Side-chain swaps in a minibinder against a NUDIX protein

The target was a NUDIX domain-containing protein from Bacteroidota.

Target sequence: MARNYEVSIEGKLLRIVDEAPRGAAIAGVPVIQLTTVQDLDNVLSELWPLPGIHGAVLFGPLAEKAWDHFRSRYAPVLAAGGAVTDERGRLLAIHRLGRWDLPKGKVDQGESLPAAAVREVREECGLQEVSIERPLCETWHTYTREGTDHLKRTEWFLMRAPGTQRLEAQTSENITRVEWMDGAGVEAMKQDTYPAILTVISAWEEAVHRSRT

Starting binder sequence: MSEEMQEVVAIIRETFQNSKGENMKPLFKFYDILAKLAEAKDAEEVDKLLDEMLEFLKEYFKDHPNYDEVVKKVKKYFEEHKKLVEEEKKKQ

In silico complex, binder last:
């Protein structure tokens, strides 16, 4: 089983993998062999601040140890969210803090991941009828709040909901729009979203294509 | 990035990461030049970055058995990129 860890840091995507990636997977990003776990620290301190750098791939047998080292630098946060699809194959999207996003939020104490995902979709989008089809993927991103660096793991679920339901943006969470995105909308969304969300959209596209075939 | 340039990148990475983890600065400089190339706005800027890359290779890579091959592929890549930049200016 090949290890593949991804995390969004300051809007740039870091991947940590067992084996050197090939082809399009490495197009336009630095690819760096892990010869020691501390190579990760050097990447973050010296490569990451460079303005033309938008991501990097670290590879090698130290991938898992490097990932464990990376996680140890942060306060952990657990969240769940949904890639919600209607009967027309559209994707439910939210517009939050000036960017396109998908509905997600922190897992409450004692709450299961699937329950949290359903709750957040209902709260953020106003949906009453939504069901989980299956787990989709996980994403990781960092953020700093009140002087503390956090690492958020979001578990994403493929979900189904009728597209005819009333949508209502949760303005108390800075969500200004909730929309069903068709293919053109999803392509437009990709131009104004976060790296972690691009990962979810790709997983969603693969899942929807597999279901249609 | 072309398949030939991906091969160059692999050679550069292997060369500068075979030390005991203390010599990553040349690798980061190599990637910095490539990142600047991706953002270059005109042919003059591409030519300046090629000069910088060739000086980098001469300073850090000249004794490598693949030196001539790498220089050739880098020159080809920068020339191809220069053509793309020139074509983008014509669309204005």
């Amino acid at each position: 089983m090949a290890r593949n860890y991804e995390v969004s840091i300051e809007g740039k995507l870091l991947r940590i993998v067992d084996e050197a990636p090939r082809g399009a997977a490495i197009a336009g990003v630095p690819v760096i062999q892990l010869t020691t776990v501390q190579d990760l620290d050097n990447v973050l301190s010296e490569l990451w601040p460079l303005p033309g750098i938008h991501g990097a791939v670290l590879f090698g047998p130290l991938a898992e140890k490097a990932w464990d080292h990376f996680r140890s630098r942060y306060a952990p946060v657990l969240a769940a969210g949904g890639a919600v699809t209607d009967e027309r194959g559209r994707l439910l999207a939210i517009h939050r803090l000036g960017r396109w996003d998908l509905p997600k939020g922190k897992v409450d104490q004692g709450e299961s991941l699937p329950a949290a995902a359903v709750r957040e979709v209902r709260e953020e989008c106003g949906l009453q009828e939504v069901s989980i089809e299956r787990p989709l993927c996980e994403t990781w991103h960092t953020y700093t709040r009140e002087g503390t660096d956090h690492l958020k793991r979001t578990e994403w679920f493929l979900m189904r909901a009728p597209g005819t339901q009333r949508l209502e943006a949760q303005t108390s969470e800075n969500i200004t729009r909730v929309e069903w995105m068709d293919g053109a909308g999803v392509e437009a969304m990709k131009q104004d979203t976060y790296p972690a969300i691009l990962t979810v959209i790709s997983a969603w596209e693969e899942a929807v294509h597999r279901s249609r075939t | 990035m072309s398949e030939e340039m991906q091969e160059v990148v692999a050679i550069i990475r292997e060369t500068f990461q075979n030390s005991k983890g203390e010599n990553m600065k040349p690798l980061f400089k190599f990637y910095d030049i490539l990142a600047k190339l991706a953002e270059a706005k005109d042919a003059e800027e591409v030519d300046k970055l090629l000069d910088e890359m060739l000086e980098f290779l001469k300073e850090y890579f000249k004794d490598h058995p693949n030196y001539d091959e790498v220089v050739k592929k880098v020159k080809k890549y920068f020339e191809e990129h220069k053509k793309l930049v020139e074509e983008e200016k014509k669309k204005q």

Every structure here, and the effect of every swap, was predicted by a computer model rather than measured.

The first mutant, A35K in the binder's second helix, brought a large predicted loss. Alanine had rested against target G52, whereas with lysine the model could not place the binder reliably. A glycine lets a neighbour come close to the backbone, which probably left little room for a long, charged side chain.

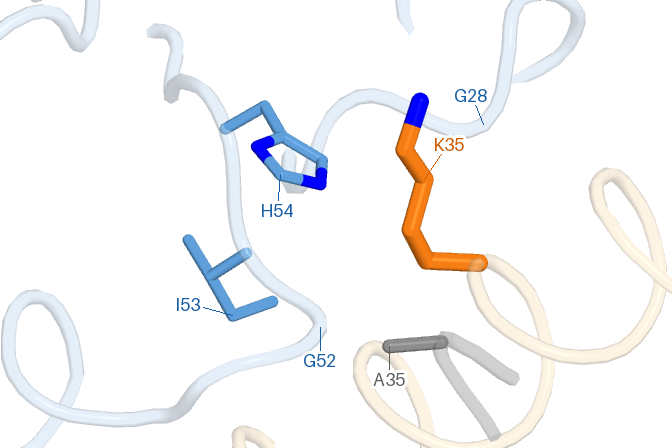
A35K near target G28, G52, I53 and H54, with the old side chain gray, the new one orange and target residues blue. Dashes in these pictures mark polar contacts in a single prediction; the discussion ignores those that don't recur across predictions.

F28R, on the same helix, made the design far less likely to bind, by the model. Phenylalanine had lain against target N42, V43, E46 and L47, and arginine gave no dependable binding geometry. Despite the acidic E46, this stretch of target helix seemed to call for a nonpolar partner.

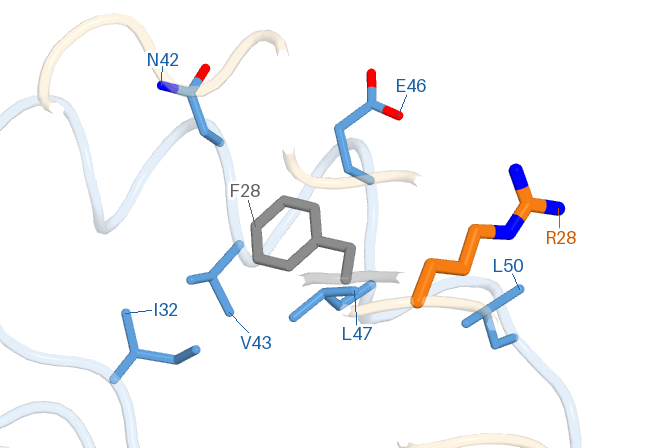
F28R beside target N42, V43, E46 and L47.

Predicted affinity increased with D32S, also in the second helix. Aspartate had pressed against target L50, which serine only grazed. Holding a carboxylate against leucine costs favourable interactions with water, so removing the charge may have been worth more than the contact. This mutant became the parent sequence, the base for further swaps.

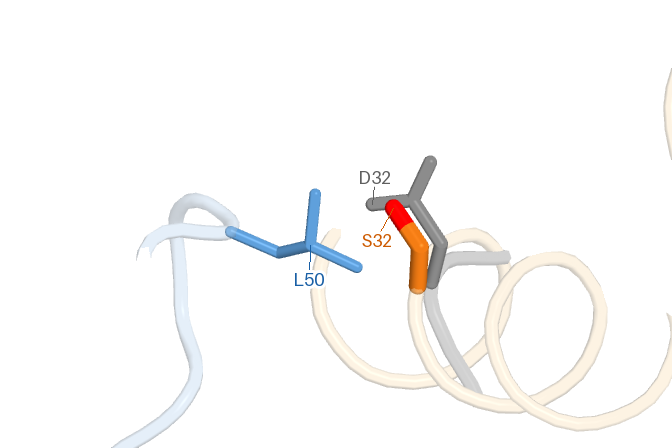
D32S next to target L50.

Combining Y31F and A35L in the second helix sharply decreased predicted affinity. Tyrosine had touched target P30 and V31 and hydrogen-bonded to the V31 backbone; phenylalanine kept only P30. Leucine reached beyond target G52 to G28, V29 and P30. Elsewhere, binder S32 and K36 picked up target P51, while binder R13 lost target I32 and F59. Either the missing hydroxyl or the added bulk could have been responsible.

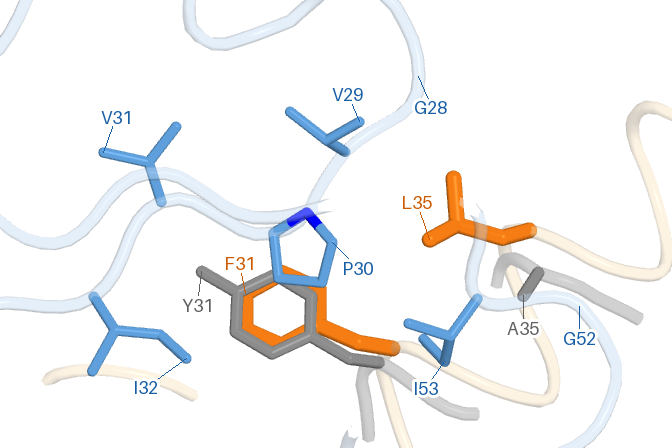
Y31F and A35L with target G28, V29, P30, V31 and G52.

The R13L mutant, altered in the first helix, was expected to be a much weaker binder. Arginine had lain against I32 and F59 on the target's strands, but leucine merely brushed target V31. Although that surface was hydrophobic, leucine may have lacked the reach to cover it.

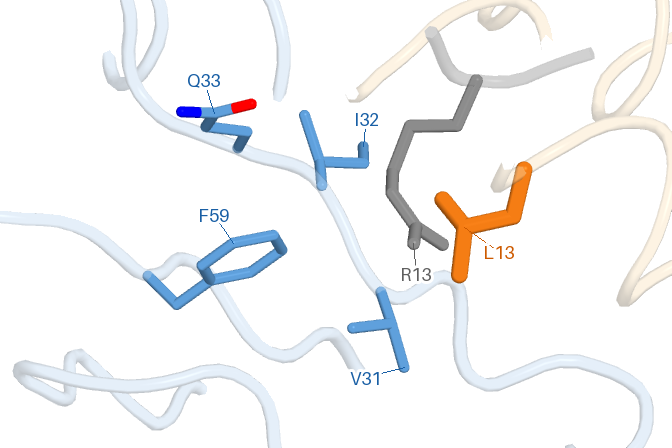
R13L facing target V31, I32, Q33 and F59.

E22Q, in a binder loop, together with Y31F gave a predicted loss. Glutamate had made no lasting contact, and glutamine formed a hydrogen bond to target T35. Phenylalanine touched target P30 and I32 but again lacked the bond to the V31 backbone. The new loop bond apparently could not make up for that, and neither swap was kept.

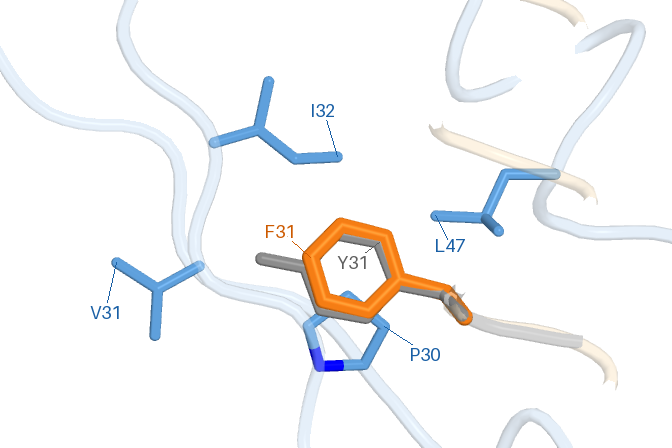
Y31F among target P30, V31, I32 and L47.

R13I was predicted to destabilize the complex severely. Like leucine, isoleucine gave up target I32 and F59 and scarcely reached V31. Two differently branched side chains had now fared alike, suggesting that hydrophobic character could not replace arginine's length or charged end.

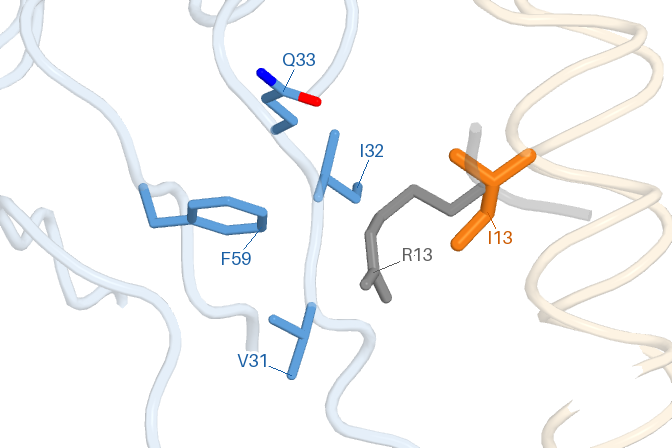
R13I opposite target V31, I32, Q33 and F59.

Pairing R13K with S32N caused a large drop in predicted affinity. Lysine traded arginine's contacts with target I32 and F59 for a hydrogen bond to the V31 backbone, while asparagine put a polar group back against target L50. Positive charge alone may not have sufficed at binder position 13, though the two effects could not be separated.

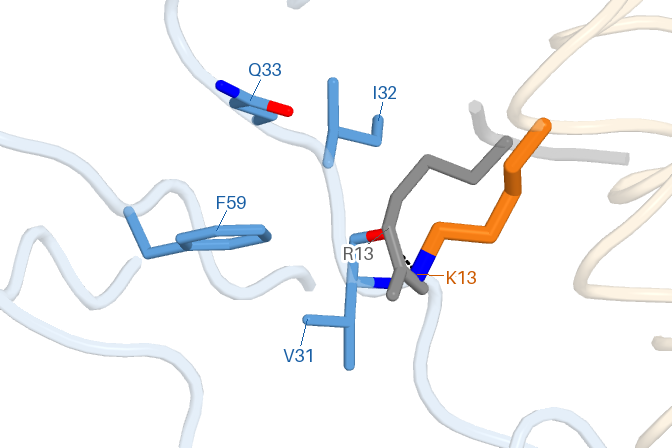
R13K alongside target V31, I32, Q33 and F59.

F28I with H81Q, a swap in the fourth helix, made the design more likely to bind, by the model. Isoleucine kept target N42, E46 and L47 but let go of I32 and V43. The binder shifted, bringing its L27 and Y31 onto target I32 and moving its R13 from target I32 and F59 to V31. Neither residue at binder position 81 made steady contact with the target. A better fit around the smaller, still nonpolar isoleucine was thus a plausible explanation, but neither swap was tested alone. Both entered the parent sequence.

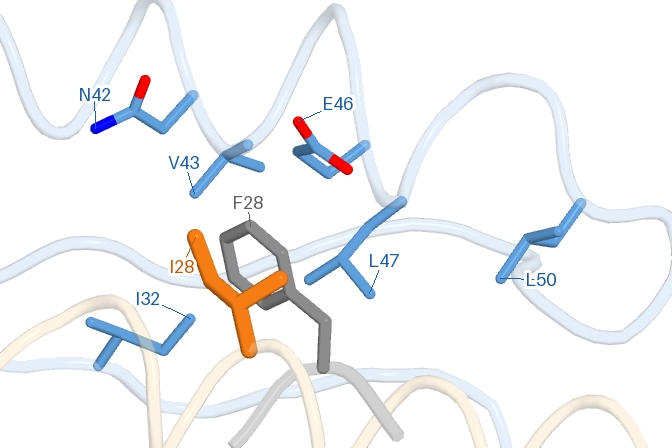
F28I amid target I32, N42, V43, E46 and L47.

Predicted affinity decreased with E39Q in the second helix. Both side chains sat against target P51 and G52. Farther away, binder Q17 gained target I32 and binder Q6 lost target A24. The negative charge may have mattered, but the contacts did not explain the result.

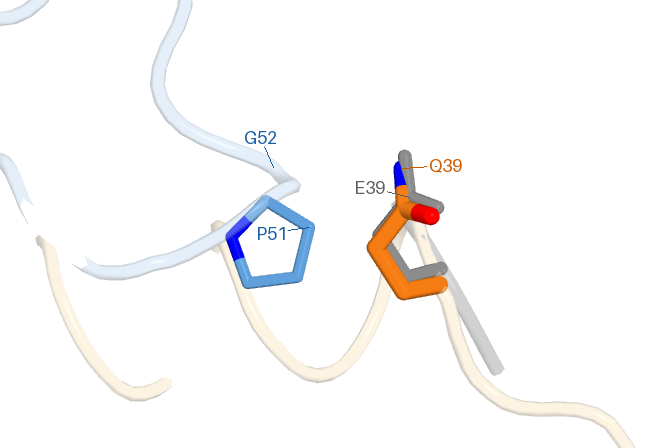
E39Q by target P51 and G52.

Y31F on its own produced a large predicted loss. The ring still met target P30 and I32, but the L47 contact and the bond to the V31 backbone disappeared, as did the contact of binder Q6 with target A24. Since the two side chains differ only by a hydroxyl, this pointed to that group as an anchor on the target's strand.

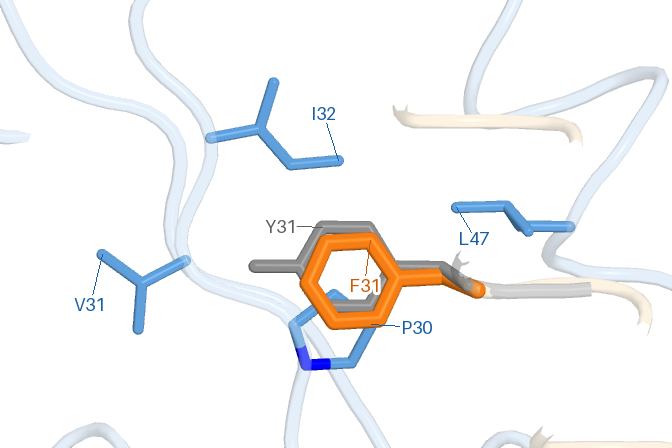
Y31F with target P30, V31, I32 and L47.

A mutant carrying M1R, at the binder's N-terminus, and A35L was expected to be a weaker binder. Methionine had touched target A27, whereas arginine found no steady partner. Leucine added target G28, L47 and L50 to alanine's G52 and I53; binder K36 gained target L50, and binder Q6 lost target A24. More contact did not guarantee a better fit, although either swap could have caused the decline.

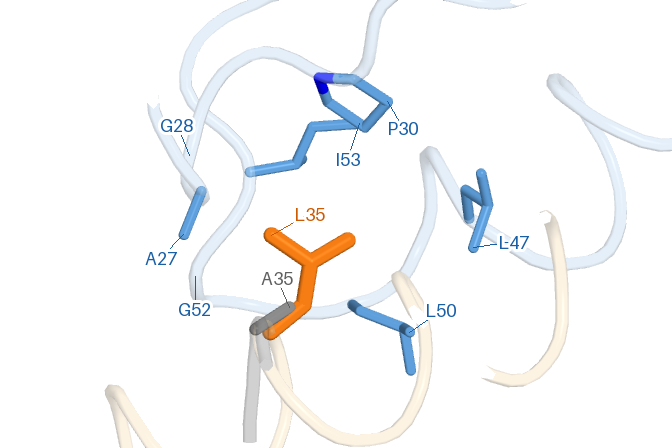
A35L surrounded by target G28, L47, L50, G52 and I53.

V9L, in the first helix, left predicted affinity about the same. Valine and leucine both only skimmed target A25, and binder Q17 gained target I32. This position seemed too peripheral for one more carbon to matter, and the parent sequence kept valine.

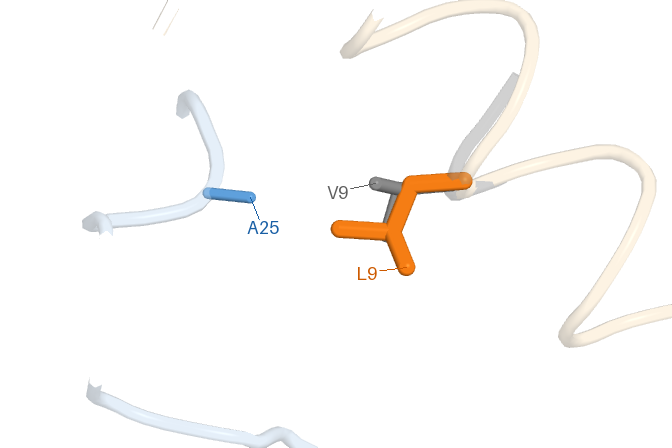
V9L near target A25.

With Y31K, the model found binding far less likely. Tyrosine had nestled among target P30, I32 and L47 while bonding to the V31 backbone; the lysine mutant could not be positioned with confidence. Lysine can donate hydrogen bonds, but its flexible, charged chain was presumably a poor substitute for a ring in these nonpolar surroundings.

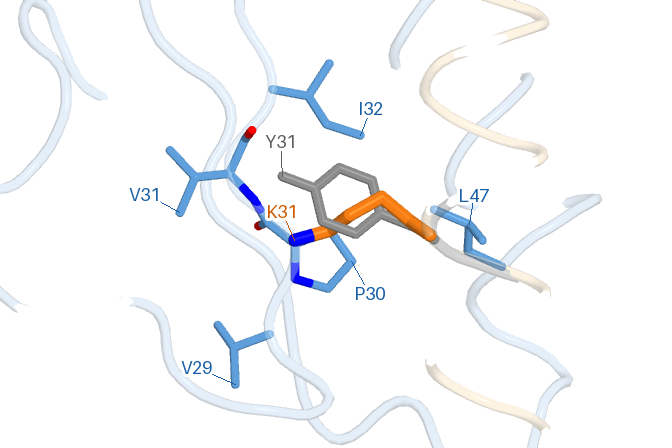
Y31K laid onto the earlier design's pose, with target P30, V31, I32 and L47.

The loop swap E22K was predicted to stabilize the complex. Where glutamate had no regular partner, lysine lay against target T35 and hydrogen-bonded to it through its own backbone. Binder Q17, M24 and I28 also gained target F59, T35 and V43, respectively, while binder Q6 lost target A24. No salt bridge appeared, so the benefit may have come from the loop settling closer to the target. K22 joined the parent sequence.

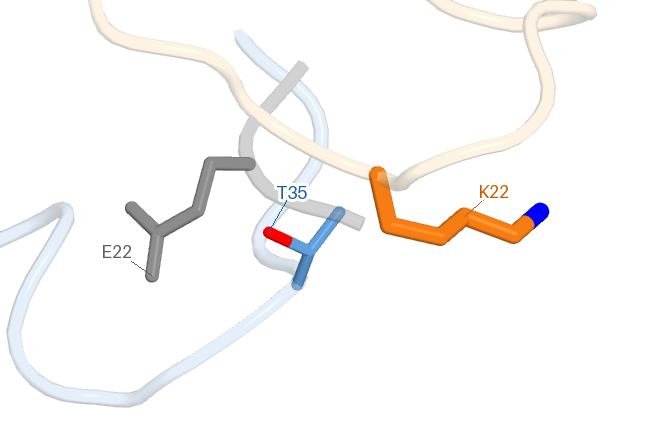
E22K beside target T35, with the old binder laid onto the new pose.

In this new parent sequence, Y31F again decreased predicted affinity steeply. Phenylalanine retained target P30 and I32 but lost V31, L47 and the backbone hydrogen bond, and binder K36 left target L50. The added loop contacts evidently had not made the hydroxyl dispensable.

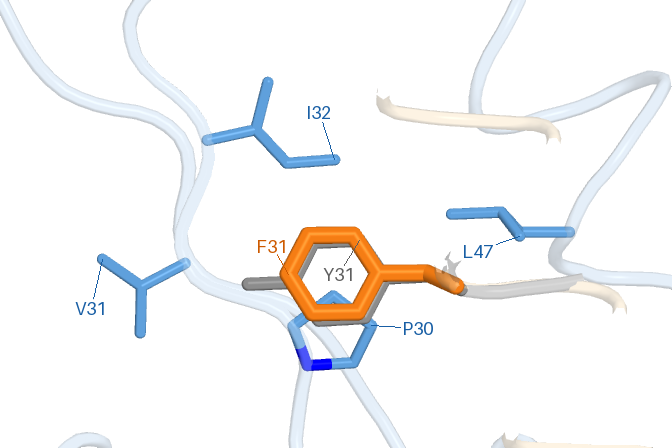
Y31F set against target P30, V31, I32 and L47.

The best design overall carried E22K, F28I, D32S and H81Q. Its interface was modelled with confidence, and it was expected to be a much stronger binder than the starting design.

Final binder sequence: MSEEMQEVVAIIRETFQNSKGKNMKPLIKFYSILAKLAEAKDAEEVDKLLDEMLEFLKEYFKDHPNYDEVVKKVKKYFEEQKKLVEEEKKKQ

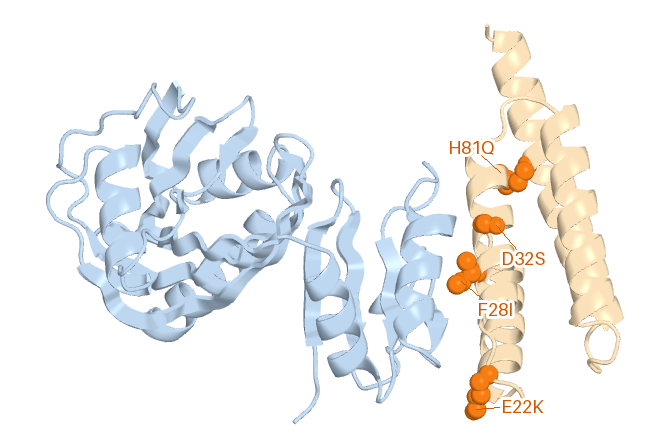
The whole final complex, with the target pale blue, the binder pale orange and side chains that differ from the start as orange spheres.

Against this target, the predictions favoured an interface centred on the binder's second helix. They preferred tyrosine at position 31, with its ring among target P30, I32 and L47 and a hydrogen bond to the V31 backbone. Around it they favoured a nonpolar residue such as isoleucine at 28, a small uncharged serine at 32, alanine at 35 against target G52, and glutamate over glutamine at 39. Beyond that helix, they favoured arginine at 13 on the target's strands and lysine at 22 beside target T35. They argued against removing the hydroxyl at binder position 31, shortening the side chain at 13, or placing long, positively charged residues at 28, 31 or 35.